User: A cysteine from the metal-binding motif marks this site on CopZ, a copper chaperone of Staphylococcus aureus. How does my 94-residue minibinder meet it?

Target: MSQEILNVEGMSCGHCKSAVESALNNIDGVTSADVNLENGQVSVQYDDSKVAVSQMKDAIEDQGYDVV

Starting binder: SPSEALAAAIYRAIRFVRRNRRYLRPALEALARLVPRVGAADDRINILFNLVSLVRGNPELIRQLRRAIDRHARRFPGEADEIREVREALERAQ

Modelled complex:
């Protein structure tokens, strides 16, 4: 299991947190996702044989936020 | 699907405006008017939250978005709980 921490701009509320976590958790190979709204970090636990970091970035950006 | 394509286009426009804030004022009404055309309720609500984030700290644009949210609420009475959350987020954006 691997961990990735993504820095994300534009998330300002609990709904934003839920939307991003749900989008990431829907990716096959992601086991958990946690959004910290105070610092804009998204921590993802995942199986790197099943999912690439680019897929995580795409999922977040598809919710309207920027991964920096 | 055409509805998924519209939502994707709106998300791309929001990301562009976030990076190029000089376009926020001219783009806001156009983006808000597109929201009702999005077929999936989850996407409509997510887009509204993104718009709240964009207008944060701008009282004129907050008032403009509040009016658009009020119009949206009348069109989609089944989204009342979600719209209440959007309104609360907008008031915190003051």
């Amino acid at each position: 299991m691997s961990q990735e921490i993504l820095n994300v701009e534009g998330m300002s509320c609990g709904h934003c947190k839920s939307a991003v976590e749900s989008a990431l958790n829907n990716i096959d190979g992601v086991t958990s996702a946690d959004v910290n709204l105070e610092n804009g970090q998204v921590s993802v636990q995942y199986d790197d044989s099943k999912v690439a970091v680019s897929q995580m970035k795409d999922a977040i950006e598809d919710q309207g936020y920027d991964v920096v | 699907s055409p509805s998924e394509a519209l939502a994707a286009a709106i998300y791309r426009a929001i990301r562009f405006v976030r990076r190029n804030r000089r376009y926020l004022r001219p783009a806001l009404e156009a983006l808000a008017r597109l929201v009702p055309r999005v077929g999936a309720a989850d996407d409509r609500i997510n887009i509204l939250f993104n718009l709240v984030s964009l207008v944060r700290g701008n009282p004129e644009l907050i008032r403009q978005l509040r009016r658009a949210i009020d119009r949206h609420a009348r069109r989609f009475p089944g989204e009342a709980d979600e719209i209440r959350e959007v309104r609360e987020a907008l008031e915190r954006a003051q």

Model: These structures and binding effects are model predictions, so experiments might show otherwise. On binder helix 1, Tyr11 lies against target Asp62, Gln63 and Gly64, Arg15 and Arg19 form salt bridges, and Arg18 hydrogen-bonds to the target backbone. On helix 3, Phe49 covers target Cys13 and His15, while Asn46, Asn50 and Ser53 supply hydrogen bonds. This binder is the reference until a variant improves on it.

User: Would p.Arg15Asn with p.Phe49Val leave the binder binding any differently from the reference?

Model: Yes, more weakly, by prediction. Binder Arg15 pairs with target Glu61 and Asp66, which neutral asparagine cannot match, and valine offers less surface than Phe49. Either loss could matter, but the variant has no reliable pose.

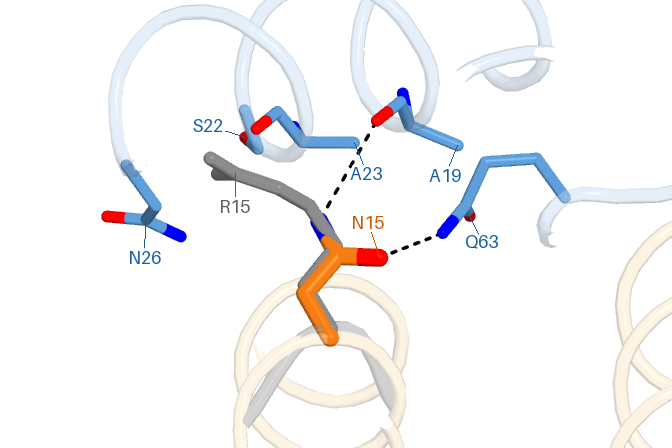
The p.Arg15Asn site, with the old binder overlaid on the new pose, shows the old side chain in gray, the new in orange, and target Ala19, Ser22, Asn26 and Gln63 in blue. Each close-up shows one of several predicted models, with close polar atoms joined by dashes; the description keeps to bonds found in a majority of the models.

User: Does p.Phe49Leu with p.Asn50Gln hurt binding?

Model: Yes, it hurts predicted binding. The new contacts are uncertain, but leucine removes the ring beside target His15, and the longer glutamine may miss binder Asn50's hydrogen bond to the target Gln63 backbone.

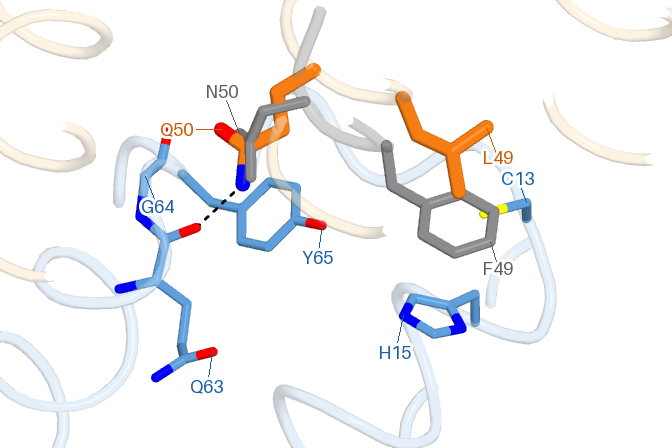
Substitutions p.Phe49Leu and p.Asn50Gln appear with target Cys13, His15, Gln63 and Tyr65.

User: What is your best estimate: does p.Arg15Tyr with p.Asn46Thr strengthen, weaken or preserve binding?

Model: Weakens, by this prediction. Tyrosine lacks arginine's charge, and threonine may not reach target His15 and Gln63 as binder Asn46 does. No dependable structure settles the cause.

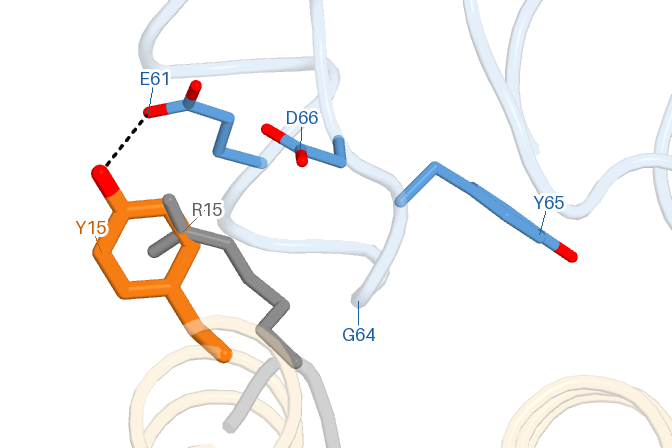
Here p.Arg15Tyr is drawn with target Glu61, Tyr65 and Asp66.

User: Would p.Ala5Glu with p.Asn50Ile change binding?

Model: Yes, it is predicted to weaken. Binder Ala5 has no lasting target contact, while isoleucine forfeits Asn50's hydrogen bond and branches close to the helix backbone. With the pose unresolved, neither substitution can be singled out.

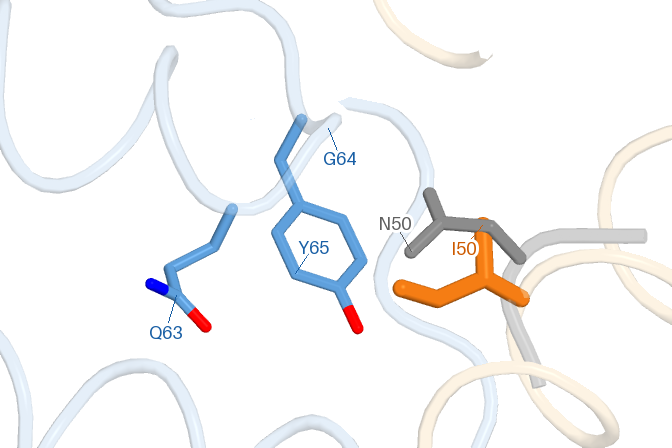
Target Gln63, Gly64 and Tyr65 accompany p.Asn50Ile.

User: Does p.Tyr11His with p.Phe49His hurt binding?

Model: Yes, computed binding suffers. Both binder rings become smaller and more polar, perhaps covering less of target Asp62 to Gly64 and of Cys13 and His15, though the variant cannot be placed confidently.

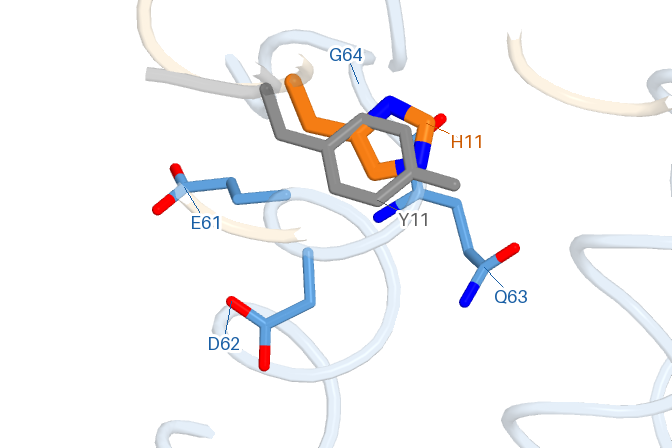
The view shows p.Tyr11His with target Asp62, Gln63 and Gly64.

User: Could you estimate whether p.Tyr11Trp with p.Arg15Ile strengthens, weakens or preserves binding?

Model: Weakens, as modelled, so the starting binder remains the reference. Isoleucine cannot form binder Arg15's salt bridges, and tryptophan may be awkwardly large for Tyr11's place. Both are inferences without a trustworthy pose.

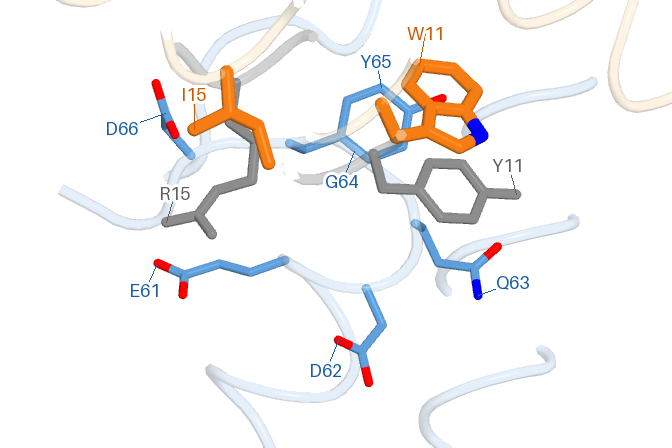
Substitutions p.Tyr11Trp and p.Arg15Ile appear with target Glu61 through Asp66.

User: Would a variant with p.Asn50Leu and p.Ser53Asp bind any differently?

Model: Yes, far more strongly in the prediction, and it becomes the reference. Binder Leu50 trades a backbone hydrogen bond for nonpolar contact with target Gly64 and Tyr65. Binder Asp53 gives up serine's bond to the target Gly10 backbone, but rests against Gly10 and Ser12 and hydrogen-bonds to Ser12.

Elsewhere, binder Arg15 gains a hydrogen bond to the target Tyr65 backbone, Arg18 a salt bridge to target Asp66, and Arg56 a hydrogen bond to target Ser12. The pair may seat both helices better, with leucine's shape perhaps fitting where isoleucine's does not.

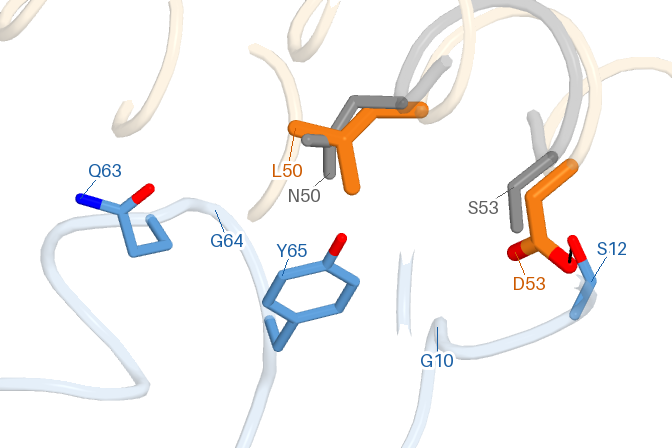
Here p.Asn50Leu and p.Ser53Asp are drawn with target Gly10, Ser12, Gly64 and Tyr65.

User: Does p.Phe49Tyr with p.Asp81Gly hurt binding?

Model: No, it helps predicted binding slightly, and both carry forward. Binder Tyr49 meets target Cys13 and His15 just as phenylalanine does, and position 81, on helix 5, has no stable target contact either way. The contacts do not explain the small gain.

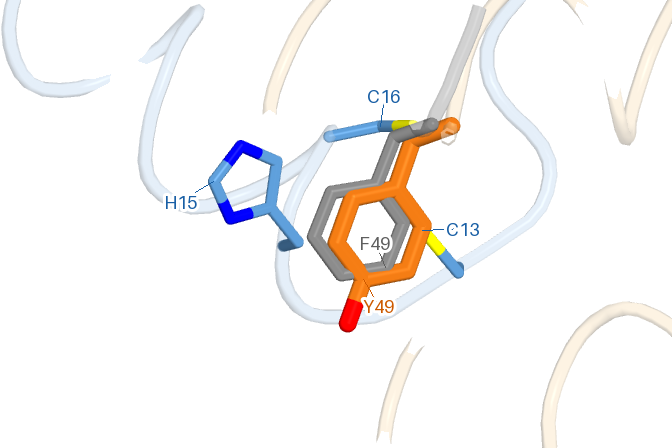
Target Cys13, His15 and Cys16 accompany p.Phe49Tyr.

User: By your estimate, does p.Tyr11Arg with p.Asn46Gln strengthen, weaken or preserve binding?

Model: Weakens, by this computation. Binder Asn46 only grazes the target in the reference, whereas Gln46 hydrogen-bonds to target Tyr65 and the Gln63 backbone. Binder Arg11 keeps contact with target Gln63 and Gly64 but loses Asp62. Losing the ring may outweigh the added bonds, though the contacts leave this unclear.

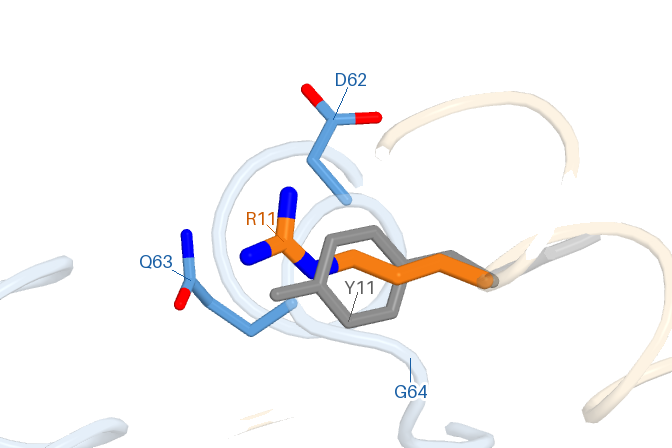
The view shows p.Tyr11Arg with target Asp62, Gln63 and Gly64.

User: Would p.Leu50Lys with p.Asp53Gln alter binding?

Model: Yes, it is predicted to be far weaker, with no reliable pose. Lysine puts a charge where binder Leu50 lies against target Gly64 and Tyr65, and glutamine replaces the short acid beside target Gly10 and Ser12. Either could unseat helix 3.

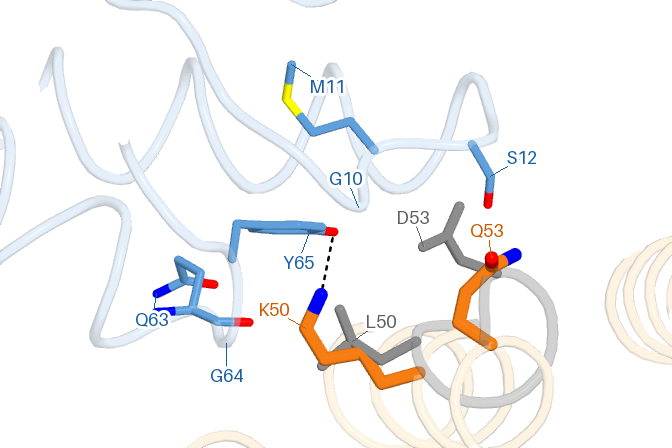
Substitutions p.Leu50Lys and p.Asp53Gln appear with target Gly10, Ser12, Gly64 and Tyr65.

User: Does p.Asn46His with p.Tyr49His hurt binding?

Model: No, it helps in the model, making this variant the reference. Where asparagine only brushes the surface, binder His46 nestles against target His15, Gln63 and Tyr65, hydrogen-bonding to His15 and the Gln63 backbone. Binder His49 retains contact with target Cys13 and His15. A ring that both packs and bonds plausibly suits position 46, but the substitutions share the credit.

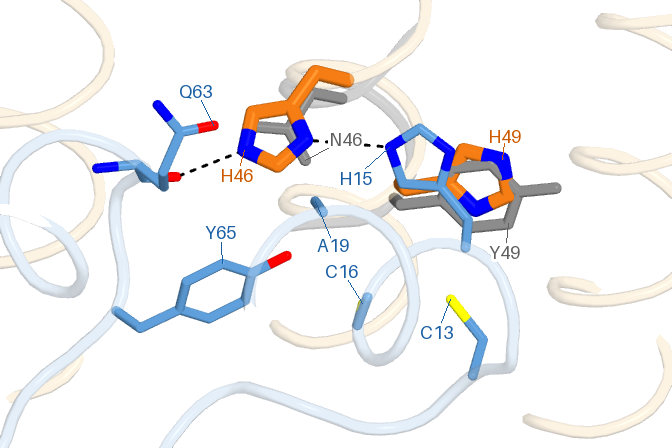
Here p.Asn46His and p.Tyr49His are drawn with target Cys13, His15, Gln63 and Tyr65.

User: Do you expect p.Ile45Gln with p.Asp53Thr to strengthen, weaken or preserve binding?

Model: Weaken it, by this prediction. On helix 3, binder Gln45 touches target His15 more than isoleucine does, but Thr53 loses the hydrogen bond to target Ser12. Binder Tyr11 and His46 also lose packing against target Gln63, suggesting a wider loosening.

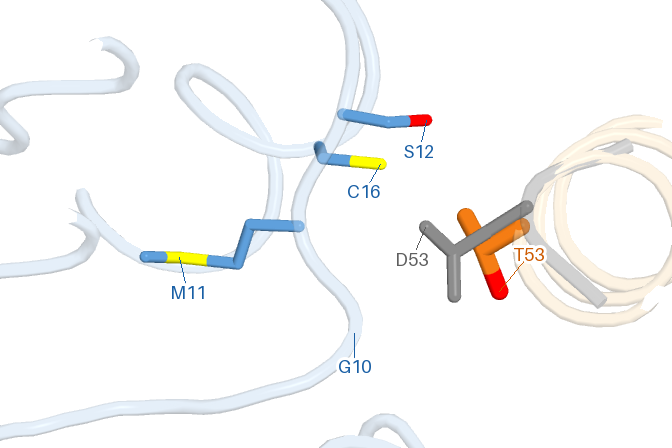
Target Gly10, Met11, Ser12 and Cys16 accompany p.Asp53Thr.

User: Would a variant with p.Arg18Val and p.His49Leu bind differently from the reference?

Model: Yes, far more weakly, as modelled. Binder Arg18 lies along target Glu9 and Gly10, bonds to the Gly64 backbone and pairs with Asp66. Valine has neither that reach nor that charge, and leucine removes the ring beside target Cys13. Both losses may contribute, although the new arrangement is uncertain.

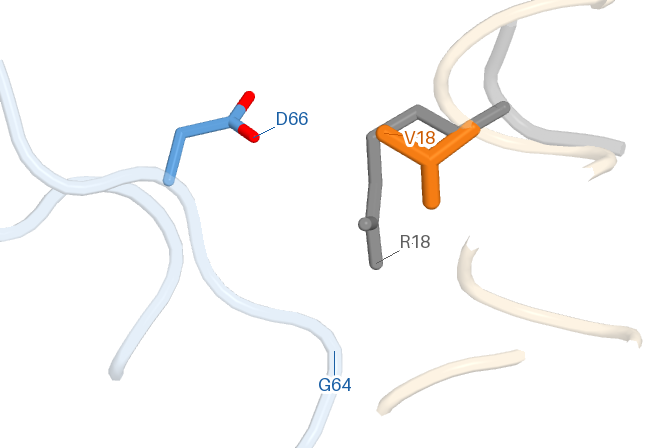
The p.Arg18Val site appears with target Gly64 and Asp66, the old binder overlaid on the new pose.

User: Does p.Tyr11Gln with p.Arg56Leu hurt binding?

Model: No, predicted binding is essentially unchanged, and the reference stays. Binder Gln11 swaps tyrosine's packing for a hydrogen bond to the target Asp62 backbone, while Leu56, in a binder loop, loses arginine's bond to target Ser12. The effects may cancel, or both may be small.

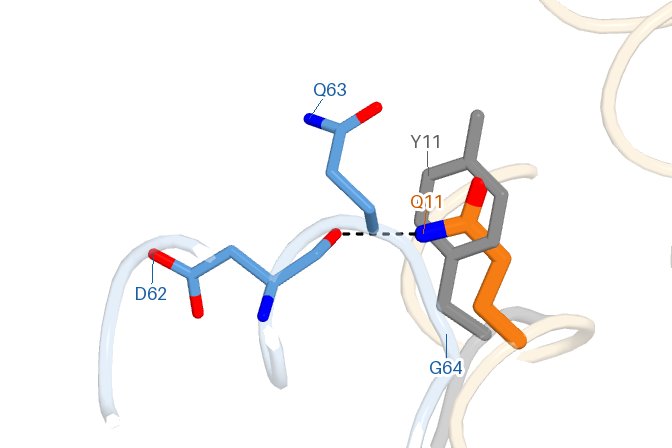
The view shows p.Tyr11Gln with target Asp62, Gln63 and Gly64.

User: Could you estimate whether p.His49Tyr with p.Asp53Glu strengthens, weakens or preserves binding?

Model: Weakens, according to the model. Binder Tyr49 keeps histidine's partners, and Glu53 still hydrogen-bonds to target Ser12 but no longer packs against it. Packing also lapses between binder Arg18 and target Glu9, and between binder His46 and target Gln63. The longer acid may nudge the binder out of position.

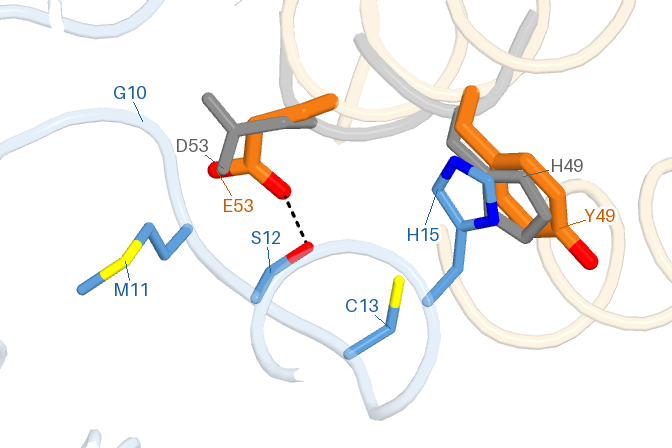
Substitutions p.His49Tyr and p.Asp53Glu appear with target Gly10, Ser12, Cys13 and His15.

User: Which design is best overall?

Model: The one carrying p.Asn46His, p.Phe49His, p.Asn50Leu, p.Ser53Asp and p.Asp81Gly. It is predicted to bind far better than the start, with a confidently modelled interface.

Final binder: SPSEALAAAIYRAIRFVRRNRRYLRPALEALARLVPRVGAADDRIHILHLLVDLVRGNPELIRQLRRAIDRHARRFPGEAGEIREVREALERAQ

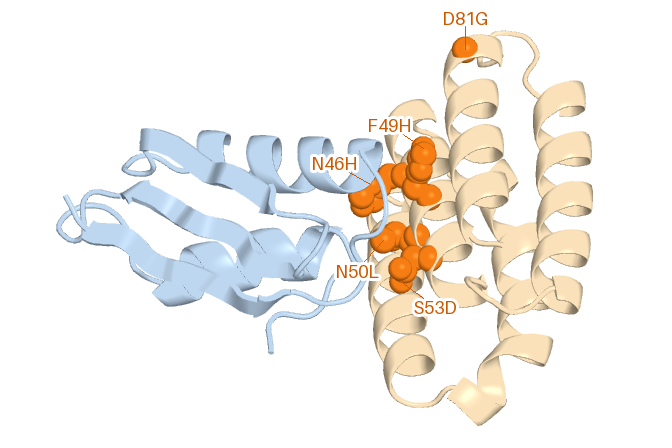
The whole final complex shows the target in pale blue, the binder in pale orange, and side chains that differ from the start as orange spheres.

User: What does this target want from a binder?

Model: On helix 3, the predictions favor leucine at 50 against target Gly64 and Tyr65, a short acid at 53 beside target Ser12, a hydrogen-bonding histidine at 46, and a ring at 49 over target Cys13 and His15. On helix 1, they favor long, positive arginines at 15 and 18, which reach the target's acids and backbone. Binder positions 11 and 56 look more negotiable, since glutamine and leucine are tolerated there together.

They disfavor variants that remove Arg15 or Arg18, put aliphatic residues at 49 or lysine at 50, or lengthen or neutralize Asp53. Because the substitutions come in pairs, each preference is an inference, and context matters: binder His49 appears in both a losing variant and the best one.